User: The target is a DUF2231 domain-containing protein from Micrococcales.

Target sequence: MTAHPVLASLDRLETSRMLAPVADALRRASEAVTSDVRVRELLQGSHLGHPMHAALAMLPVGAWASSVLLAGPRHGAGARRLLRTAVLATPVVAVTGLADARRLDARRRRVAVVHVACNLVASTLGAAALARTSPGQHPGRVASLGGFAVLMAGGFLGGHLSARIGAPPPPRGAGAAEERPLGRLVSAQDDDDD

Starting binder: MSKEETKKALDKFLELFFKVLMGTDDPEDIKLFKEFVYDLMNGDPDGAEEKLEKIIKNNKDGKLLALFVKPTFLFYMFFNDFFKKYYEKE

Backbone model:
Amino acid sequence: MTAHPVLASLDRLETSRMLAPVADALRRASEAVTSDVRVRELLQGSHLGHPMHAALAMLPVGAWASSVLLAGPRHGAGARRLLRTAVLATPVVAVTGLADARRLDARRRRVAVVHVACNLVASTLGAAALARTSPGQHPGRVASLGGFAVLMAGGFLGGHLSARIGAPPPPRGAGAAEERPLGRLVSAQDDDDD
Amino acid sequence: MSKEETKKALDKFLELFFKVLMGTDDPEDIKLFKEFVYDLMNGDPDGAEEKLEKIIKNNKDGKLLALFVKPTFLFYMFFNDFFKKYYEKE
């Protein structure tokens, strides 16, 4: 792959001094919500050996996408129910993402701030799309489509983070033979730029 | 067991998601939906596609579950495939 504007934009986010204090607040919130090891292991998916957040995130994305694709005047109630389900599921899925934020290095946590902001904006637009219409009607199309576009931008950032975070740590008490994946033990991840 | 507690919590969330989506408690549809999600979580897209096909067959009348699972699967496969290819060239 040649040099790409998207990679340059990600690098600017990862090195942003303005995002650093917000990213540090995100880390502290992550540590607070996962202070109990059982809660941490649940939200991160340690007992399943798979990242909980990445797996669950497809549910609200799929529901929102389906809402947008469901066209026609007789499908308003269905489109509305799909979008409502996406909006209501997002906070629960977001908590699993918050639990993972402490697992990111400082550079990726800055990207996570923008990812969270995208999801908050999308959720607000989704709620607005629902609030501006009656039951049985399609959600407000401008807010729903705009919210979905923002959700996709956030989804791209989420995929970037997911590619860097790897498998969850094994549960505490799993025994000495069950260790963290070797790919996550690289010391070079301590490259705080600034 | 801790793994069992995690599965119980995940089952409860998926069942609640299903109820909010569908407004019903059809046991066969709930079972297939949960299996679909578990297959995707376990990295088994062939298993997930099998459940998706059963869901679509059972919901031919355009029920919301059928209209939800296919775009969800396609987005899952697209994003996984896209990010794998996008970063392989680094």

All structures and binding effects here are computed estimates that have not been tested by experiment.

Characterise the binding outcome of F83Y in the binder.

Reply: Predicted binding is about unchanged. F83, in the binder's C-terminal helix, rests against target F156 and G159. Tyrosine keeps that packing and adds a hydrogen bond to the F156 backbone, while binder F79 loses target M152. The gain and loss may offset each other, and the starting sequence remains the working design.

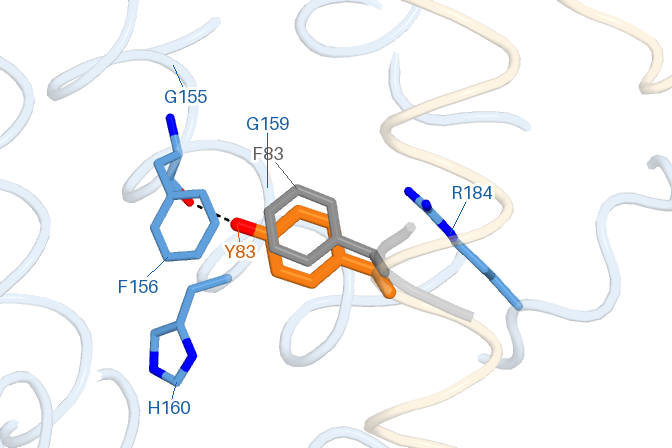
F83Y beside target F156, G159 and H160, with the old side chain gray, the new one orange and target residues blue. Throughout, dashed lines are the polar contacts of just the one model drawn; a bond that most other predictions lack is treated as absent in the text.

User: Would P71A be a gain or a loss for binding?

Reply: A predicted gain. P71 sits within the C-terminal helix against target S66 and L69. Alanine only grazes target G62, A65 and S66, but binder L67 now packs on S66. Replacing proline restores a backbone NH, which may let the helix settle better against the target. P71A enters the working design.

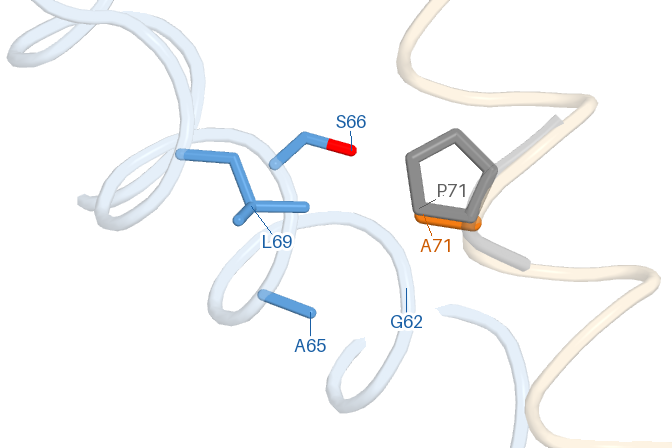
P71A with target G62, A65, S66 and L69.

User: Suppose L64H+K89I is introduced. What happens to binding?

Reply: It stays about level in the model. L64, early in the C-terminal helix, lies against target G78, R81 and L82, and histidine keeps only L82. Position 89 has no lasting contact as either lysine or isoleucine. The reduced packing seems tolerable, but the pair is not kept.

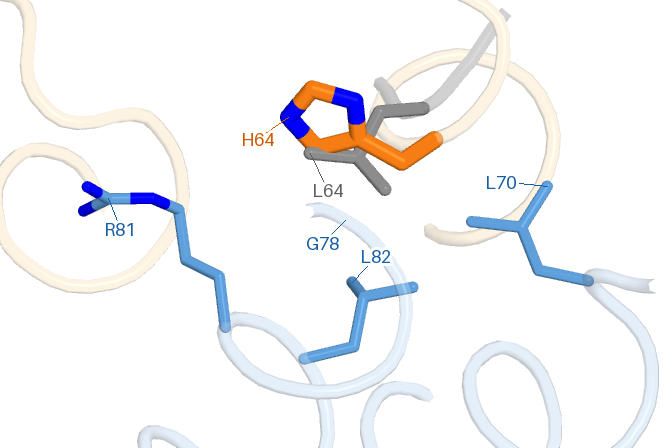
L64H with target L70, G78, R81 and L82.

User: Does V20E help or hurt?

Reply: Neither, by prediction. V20, in the first helix, touches target T85 and hydrogen-bonds to R84 through the backbone. Glutamate forms a salt bridge with R84, shifts the backbone bond to T85 and reaches target L88. The cost of taking water away from the charges may cancel the benefit. Valine stays.

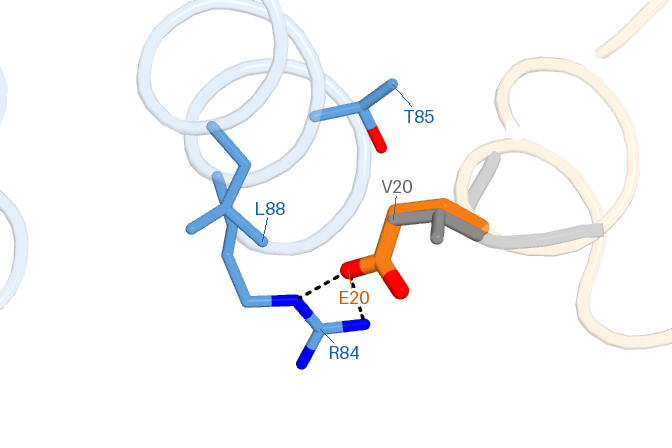
V20E with target R84, T85 and L88.

User: Does the Y87L+E90D mutant bind more tightly than the working design?

Reply: No, about as tightly in the model. Near the binder's C-terminus, leucine keeps Y87's packing on target A163 but loses its hydrogen bond to H160. Binder Y86 picks up a bond to that histidine, and D90 forms a salt bridge with target R164, where E90 has no stable contact. These may compensate. Neither substitution is carried forward.

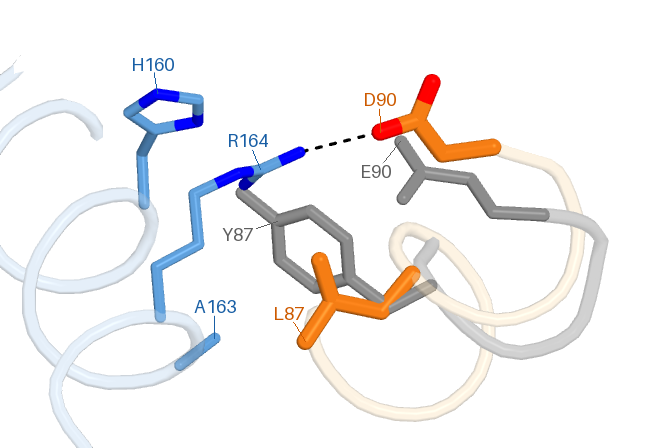
Y87L+E90D with target H160, A163 and R164.

User: Characterise the binding outcome of L10I+L64K.

Reply: Improved binding is predicted. Position 10, in the first helix, touches target M52 with either side chain. K64 retains leucine's packing on target G78 and L82, although its positive charge lies near R81. Elsewhere, binder A9 gains target L42 and binder V37 gains L59, while binder T6 and F13 lose some packing. The benefit may come from this resettling and cannot be assigned to one substitution. Both join the working design.

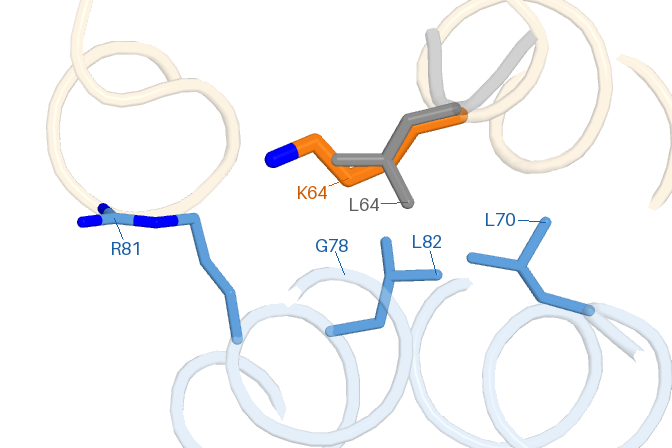
L64K with target L70, G78, R81 and L82.

User: Would K60P+N80V be a gain or a loss?

Reply: A gain, as modeled. Position 60 is in a binder loop with no steady target contact before or after, and proline could stiffen that loop. In the C-terminal helix, V80 packs on target A54, where asparagine has no lasting partner. Binder T72, Y76 and F79 also gain packing on target L59, A55 and F156, respectively. A nonpolar side chain plausibly suits this surface, though the two effects are not separated. Both are kept.

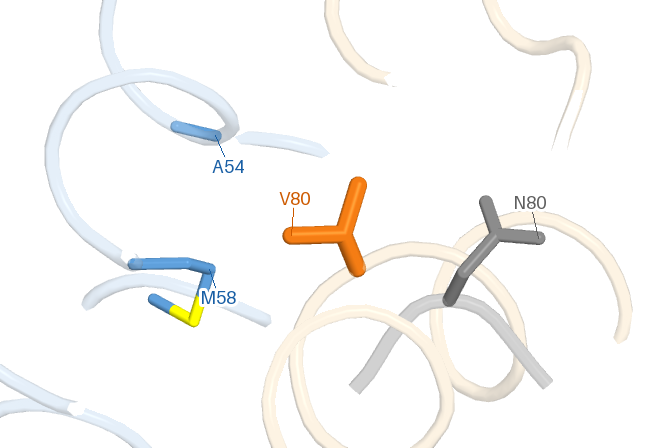
N80V with target A54 and M58.

User: What happens to binding if K64E+Y76F goes in?

Reply: It is expected to decrease. E64 turns the like-charge pairing with target R81 into a salt bridge, but gives up lysine's packing on target L70 and L82. F76, in the same helix, keeps tyrosine's contact with target M58 and loses A55. The lost packing may outweigh the favorable charge, with either site potentially responsible. The working design stands.

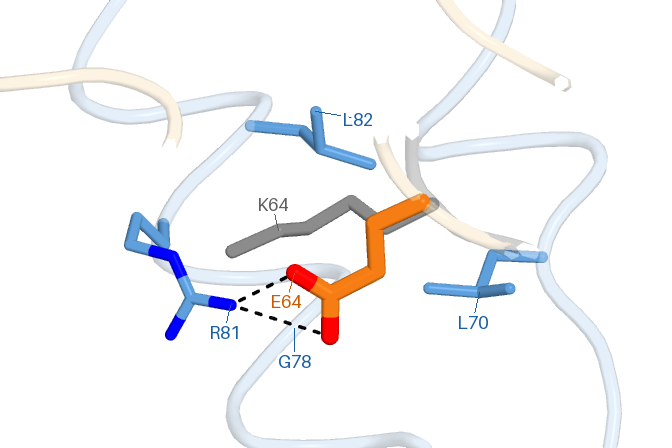
K64E with target L70, G78, R81 and L82.

User: Does L21Q+Y76M help or hurt?

Reply: It hurts badly in the prediction. In the working design, L21 of the first helix lies on target L82 and T85, and Y76 covers target A55 and M58. The mutant has no reliable bound arrangement, so its contacts cannot be read. Making one site polar and removing the ring from the other could weaken separate patches at once. Both are dropped.

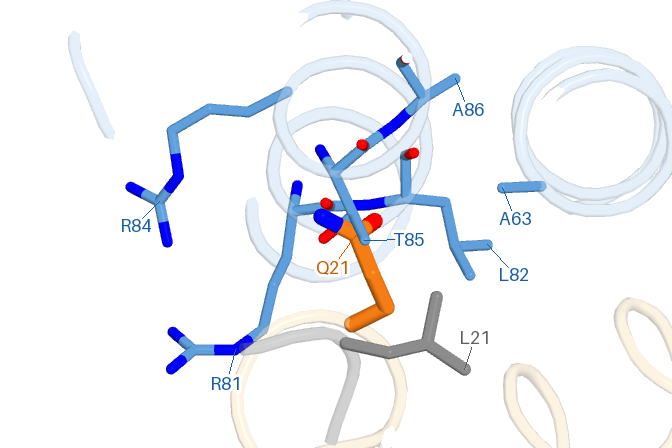
L21Q overlaid on the working design's pose, near target R81, L82 and T85.

User: Does L67A+F75Y bind more tightly than the working design?

Reply: No, far less tightly by prediction. Both sites are in the C-terminal helix. L67 packs against target L69 and L70, whereas alanine just brushes S66. F75 nestles among target V61, A65, F148 and M152, whereas tyrosine touches only M58 and V61, and the binder shifts position. Either the smaller side chain or a hydroxyl in that nonpolar pocket could be to blame. L67 and F75 stay.

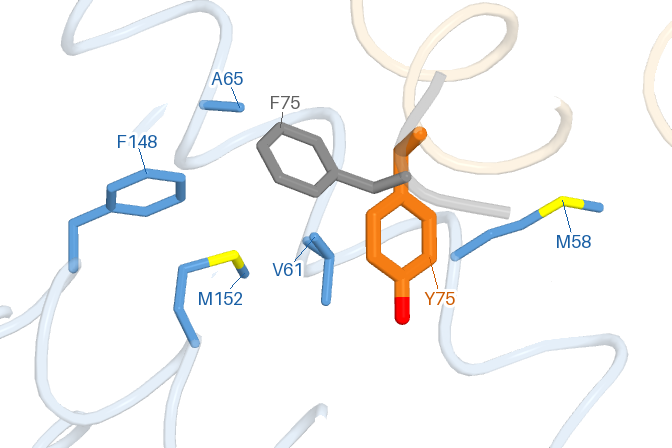
F75Y with target M58, V61, A65, F148 and M152.

User: Characterise the binding outcome of Y87F.

Reply: Predicted binding is severely impaired, with no dependable placement of the binder. Y87 hydrogen-bonds to target H160 and packs against H160, A163 and R164. Phenylalanine lacks only the hydroxyl, which suggests that this bond matters. The earlier Y87L+E90D mutant may escape the penalty because binder Y86 supplies the bond and D90 adds a salt bridge. Tyrosine is retained.

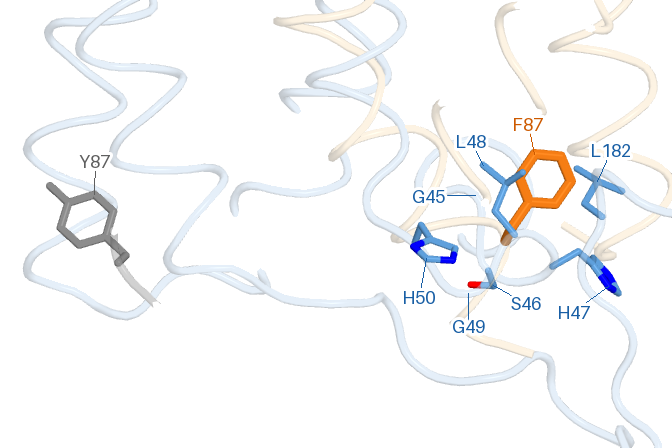
Y87F overlaid on the working design's pose, with target G45 through H50 and L182.

User: Would K64Y+Y87R be a gain or a loss?

Reply: A predicted loss. Y64 keeps lysine's packing on target L70, G78 and L82 without placing a positive charge by R81. R87, however, loses the bond to target H160 and only skims A163. Position 87 looks the likelier cause, though the pair cannot establish that. Neither is adopted.

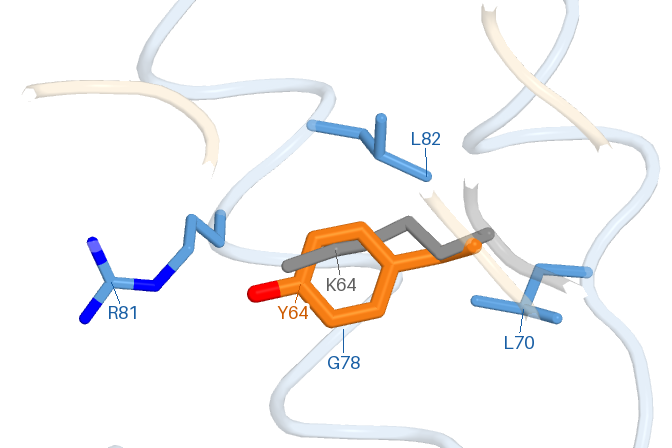
K64Y with target L70, G78, R81 and L82.

User: Suppose T72V is introduced. What happens to binding?

Reply: It falls sharply in the model. T72, midway along the C-terminal helix, packs on target M58 and L59, and valine keeps only M58. In the second helix, binder V37 also loses target L59, and binder M41 loses L48 and M52. Threonine may help seat both helices, but the contacts do not fully explain so large an effect from a side chain of similar size. T72 stays.

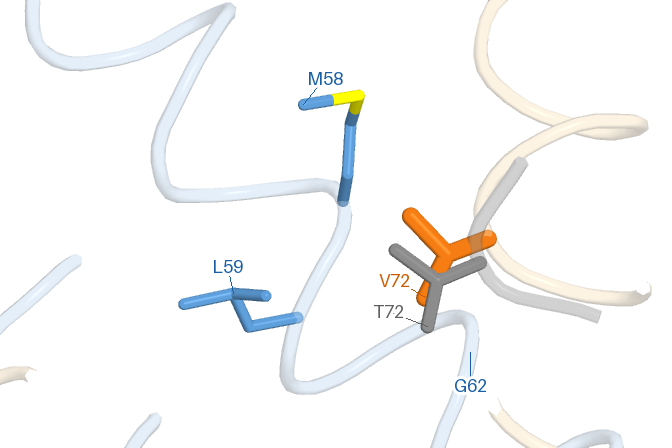
T72V with target M58, L59 and G62.

User: Does K84F help or hurt?

Reply: It is predicted to hurt a great deal. K84, late in the C-terminal helix, only grazes target A163, and phenylalanine finds no stable partner. The binder shifts, with its K3 leaving target H47, V37 leaving L59 and M41 leaving L48. The local contacts do not explain that movement. Lysine is kept.

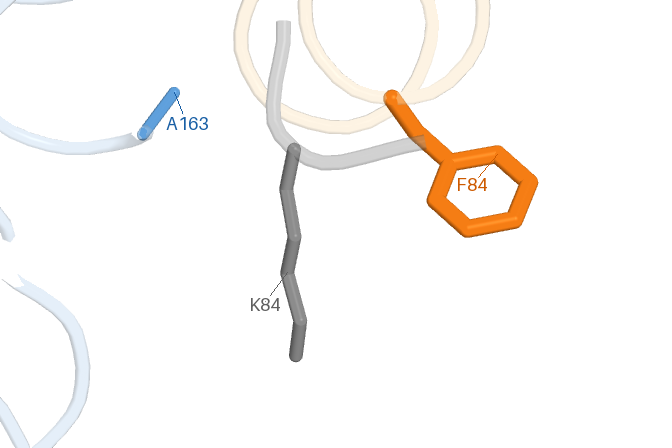
K84F with target A163.

User: Does K7R+L21H bind more tightly than the working design?

Reply: No, less tightly as computed. In the first helix, arginine loses K7's contact with target L185. H21 keeps leucine's contacts with target L82 and T85 and adds A63, but neighboring binder V20 loses target R81 and T85. A polar ring may suit this patch less well than leucine, although K7R could also contribute. The pair is set aside.

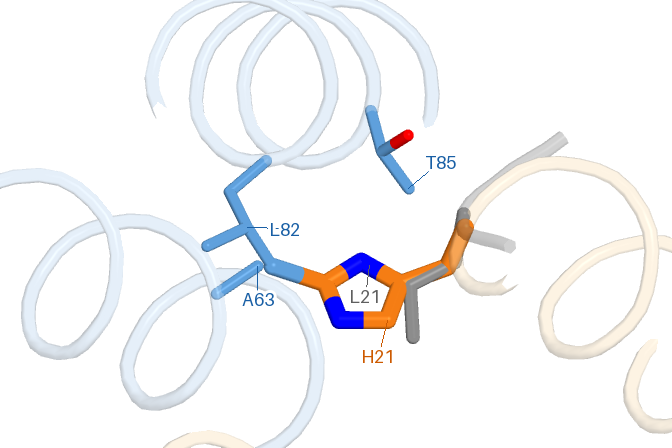
L21H with target A63, L82 and T85.

User: Characterise the binding outcome of F13P+V20Q.

Reply: Impaired binding is predicted. Proline removes F13's packing on target V92 and may distort the first helix, whose N-terminal contacts rearrange. Q20 keeps valine's contacts with target R81 and T85, adding a backbone hydrogen bond to T85 and packing on L88. Since V20E is tolerated earlier, proline is the stronger suspect. The working design is unchanged.

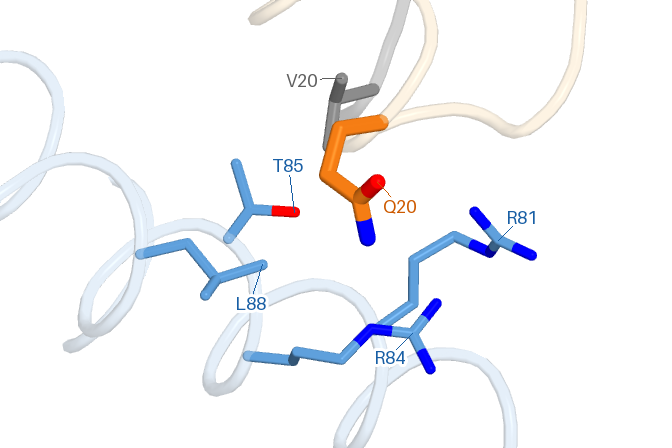
V20Q with target R81, R84, T85 and L88.

User: Would V80R+F83L be a gain or a loss?

Reply: A loss, according to the model. Arginine gives up V80's contact with target A54 and finds no replacement. F83 spans target F156, G159 and H160, while leucine reaches only G159. Both substitutions thin the packing along the C-terminal helix, which probably explains the decline. Neither is kept.

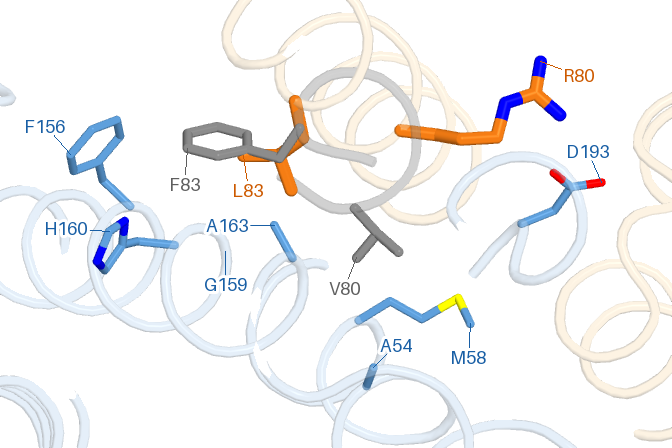
V80R+F83L with target A54, M58, F156, G159 and H160.

User: What happens to binding with S2N+A71Q?

Reply: Predicted binding drops steeply, and no trustworthy complex emerges. S2, at the binder's N-terminus, only brushes target H47, while A71 sits directly against target G62. Glutamine may be too long for that close approach, though a role for S2N cannot be excluded. Both are discarded.

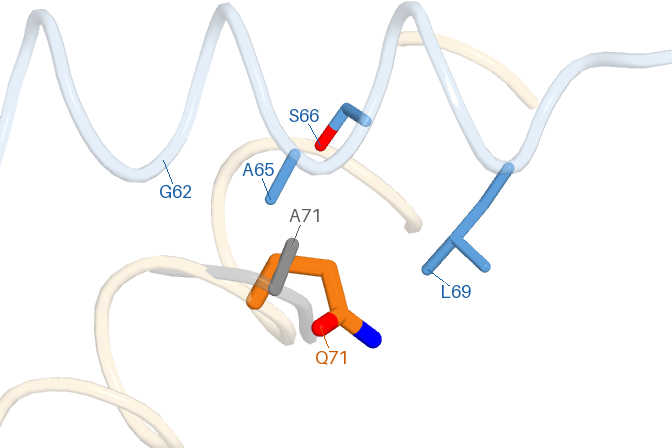
A71Q with target G62, A65, S66 and L69.

User: Which design comes out best overall?

Reply: The one carrying L10I+K60P+L64K+P71A+N80V. It is predicted to bind far better than the starting design, with a confidently modeled interface.

Final binder: MSKEETKKAIDKFLELFFKVLMGTDDPEDIKLFKEFVYDLMNGDPDGAEEKLEKIIKNNPDGKKLALFVKATFLFYMFFVDFFKKYYEKE

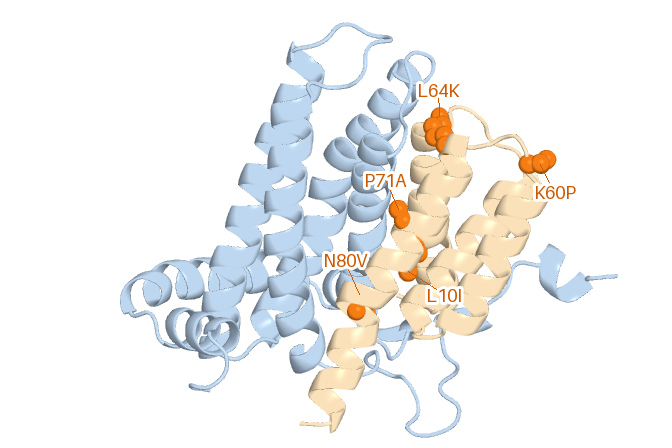
The whole final complex, with the target pale blue, the binder pale orange and side chains that differ from the start as orange spheres.

User: What does this target want from a binder?

Reply: The predictions favor broad, mostly nonpolar packing on the target's helices, led by the binder's C-terminal helix. That helix does best with a small alanine at 71 against target G62, threonine at 72 on M58 and L59, and tyrosine at 87 bonding to H160. Designs with L67, F68, F75, Y76, F79, V80 and an aromatic ring at 83 cover the target from A54 to L70 and from F148 to H160, though most of these are not tested singly.

The binder's other helices add hydrophobic support, with F13, F17 and L21 along target L82 to V92, and F33, V37 and M41 along target L48 to L59. Binder positions 20 and 64 appear more permissive, and mutants that form salt bridges there show no predicted gain.

The models argue against T72V, K84F and removing the hydroxyl at 87 without a replacement bond. Less certainly, because the evidence includes paired substitutions, they disfavor proline within the contacting helices, a long side chain at 71, smaller ones at 67 or 83, and added polarity at 21, 75 or 80.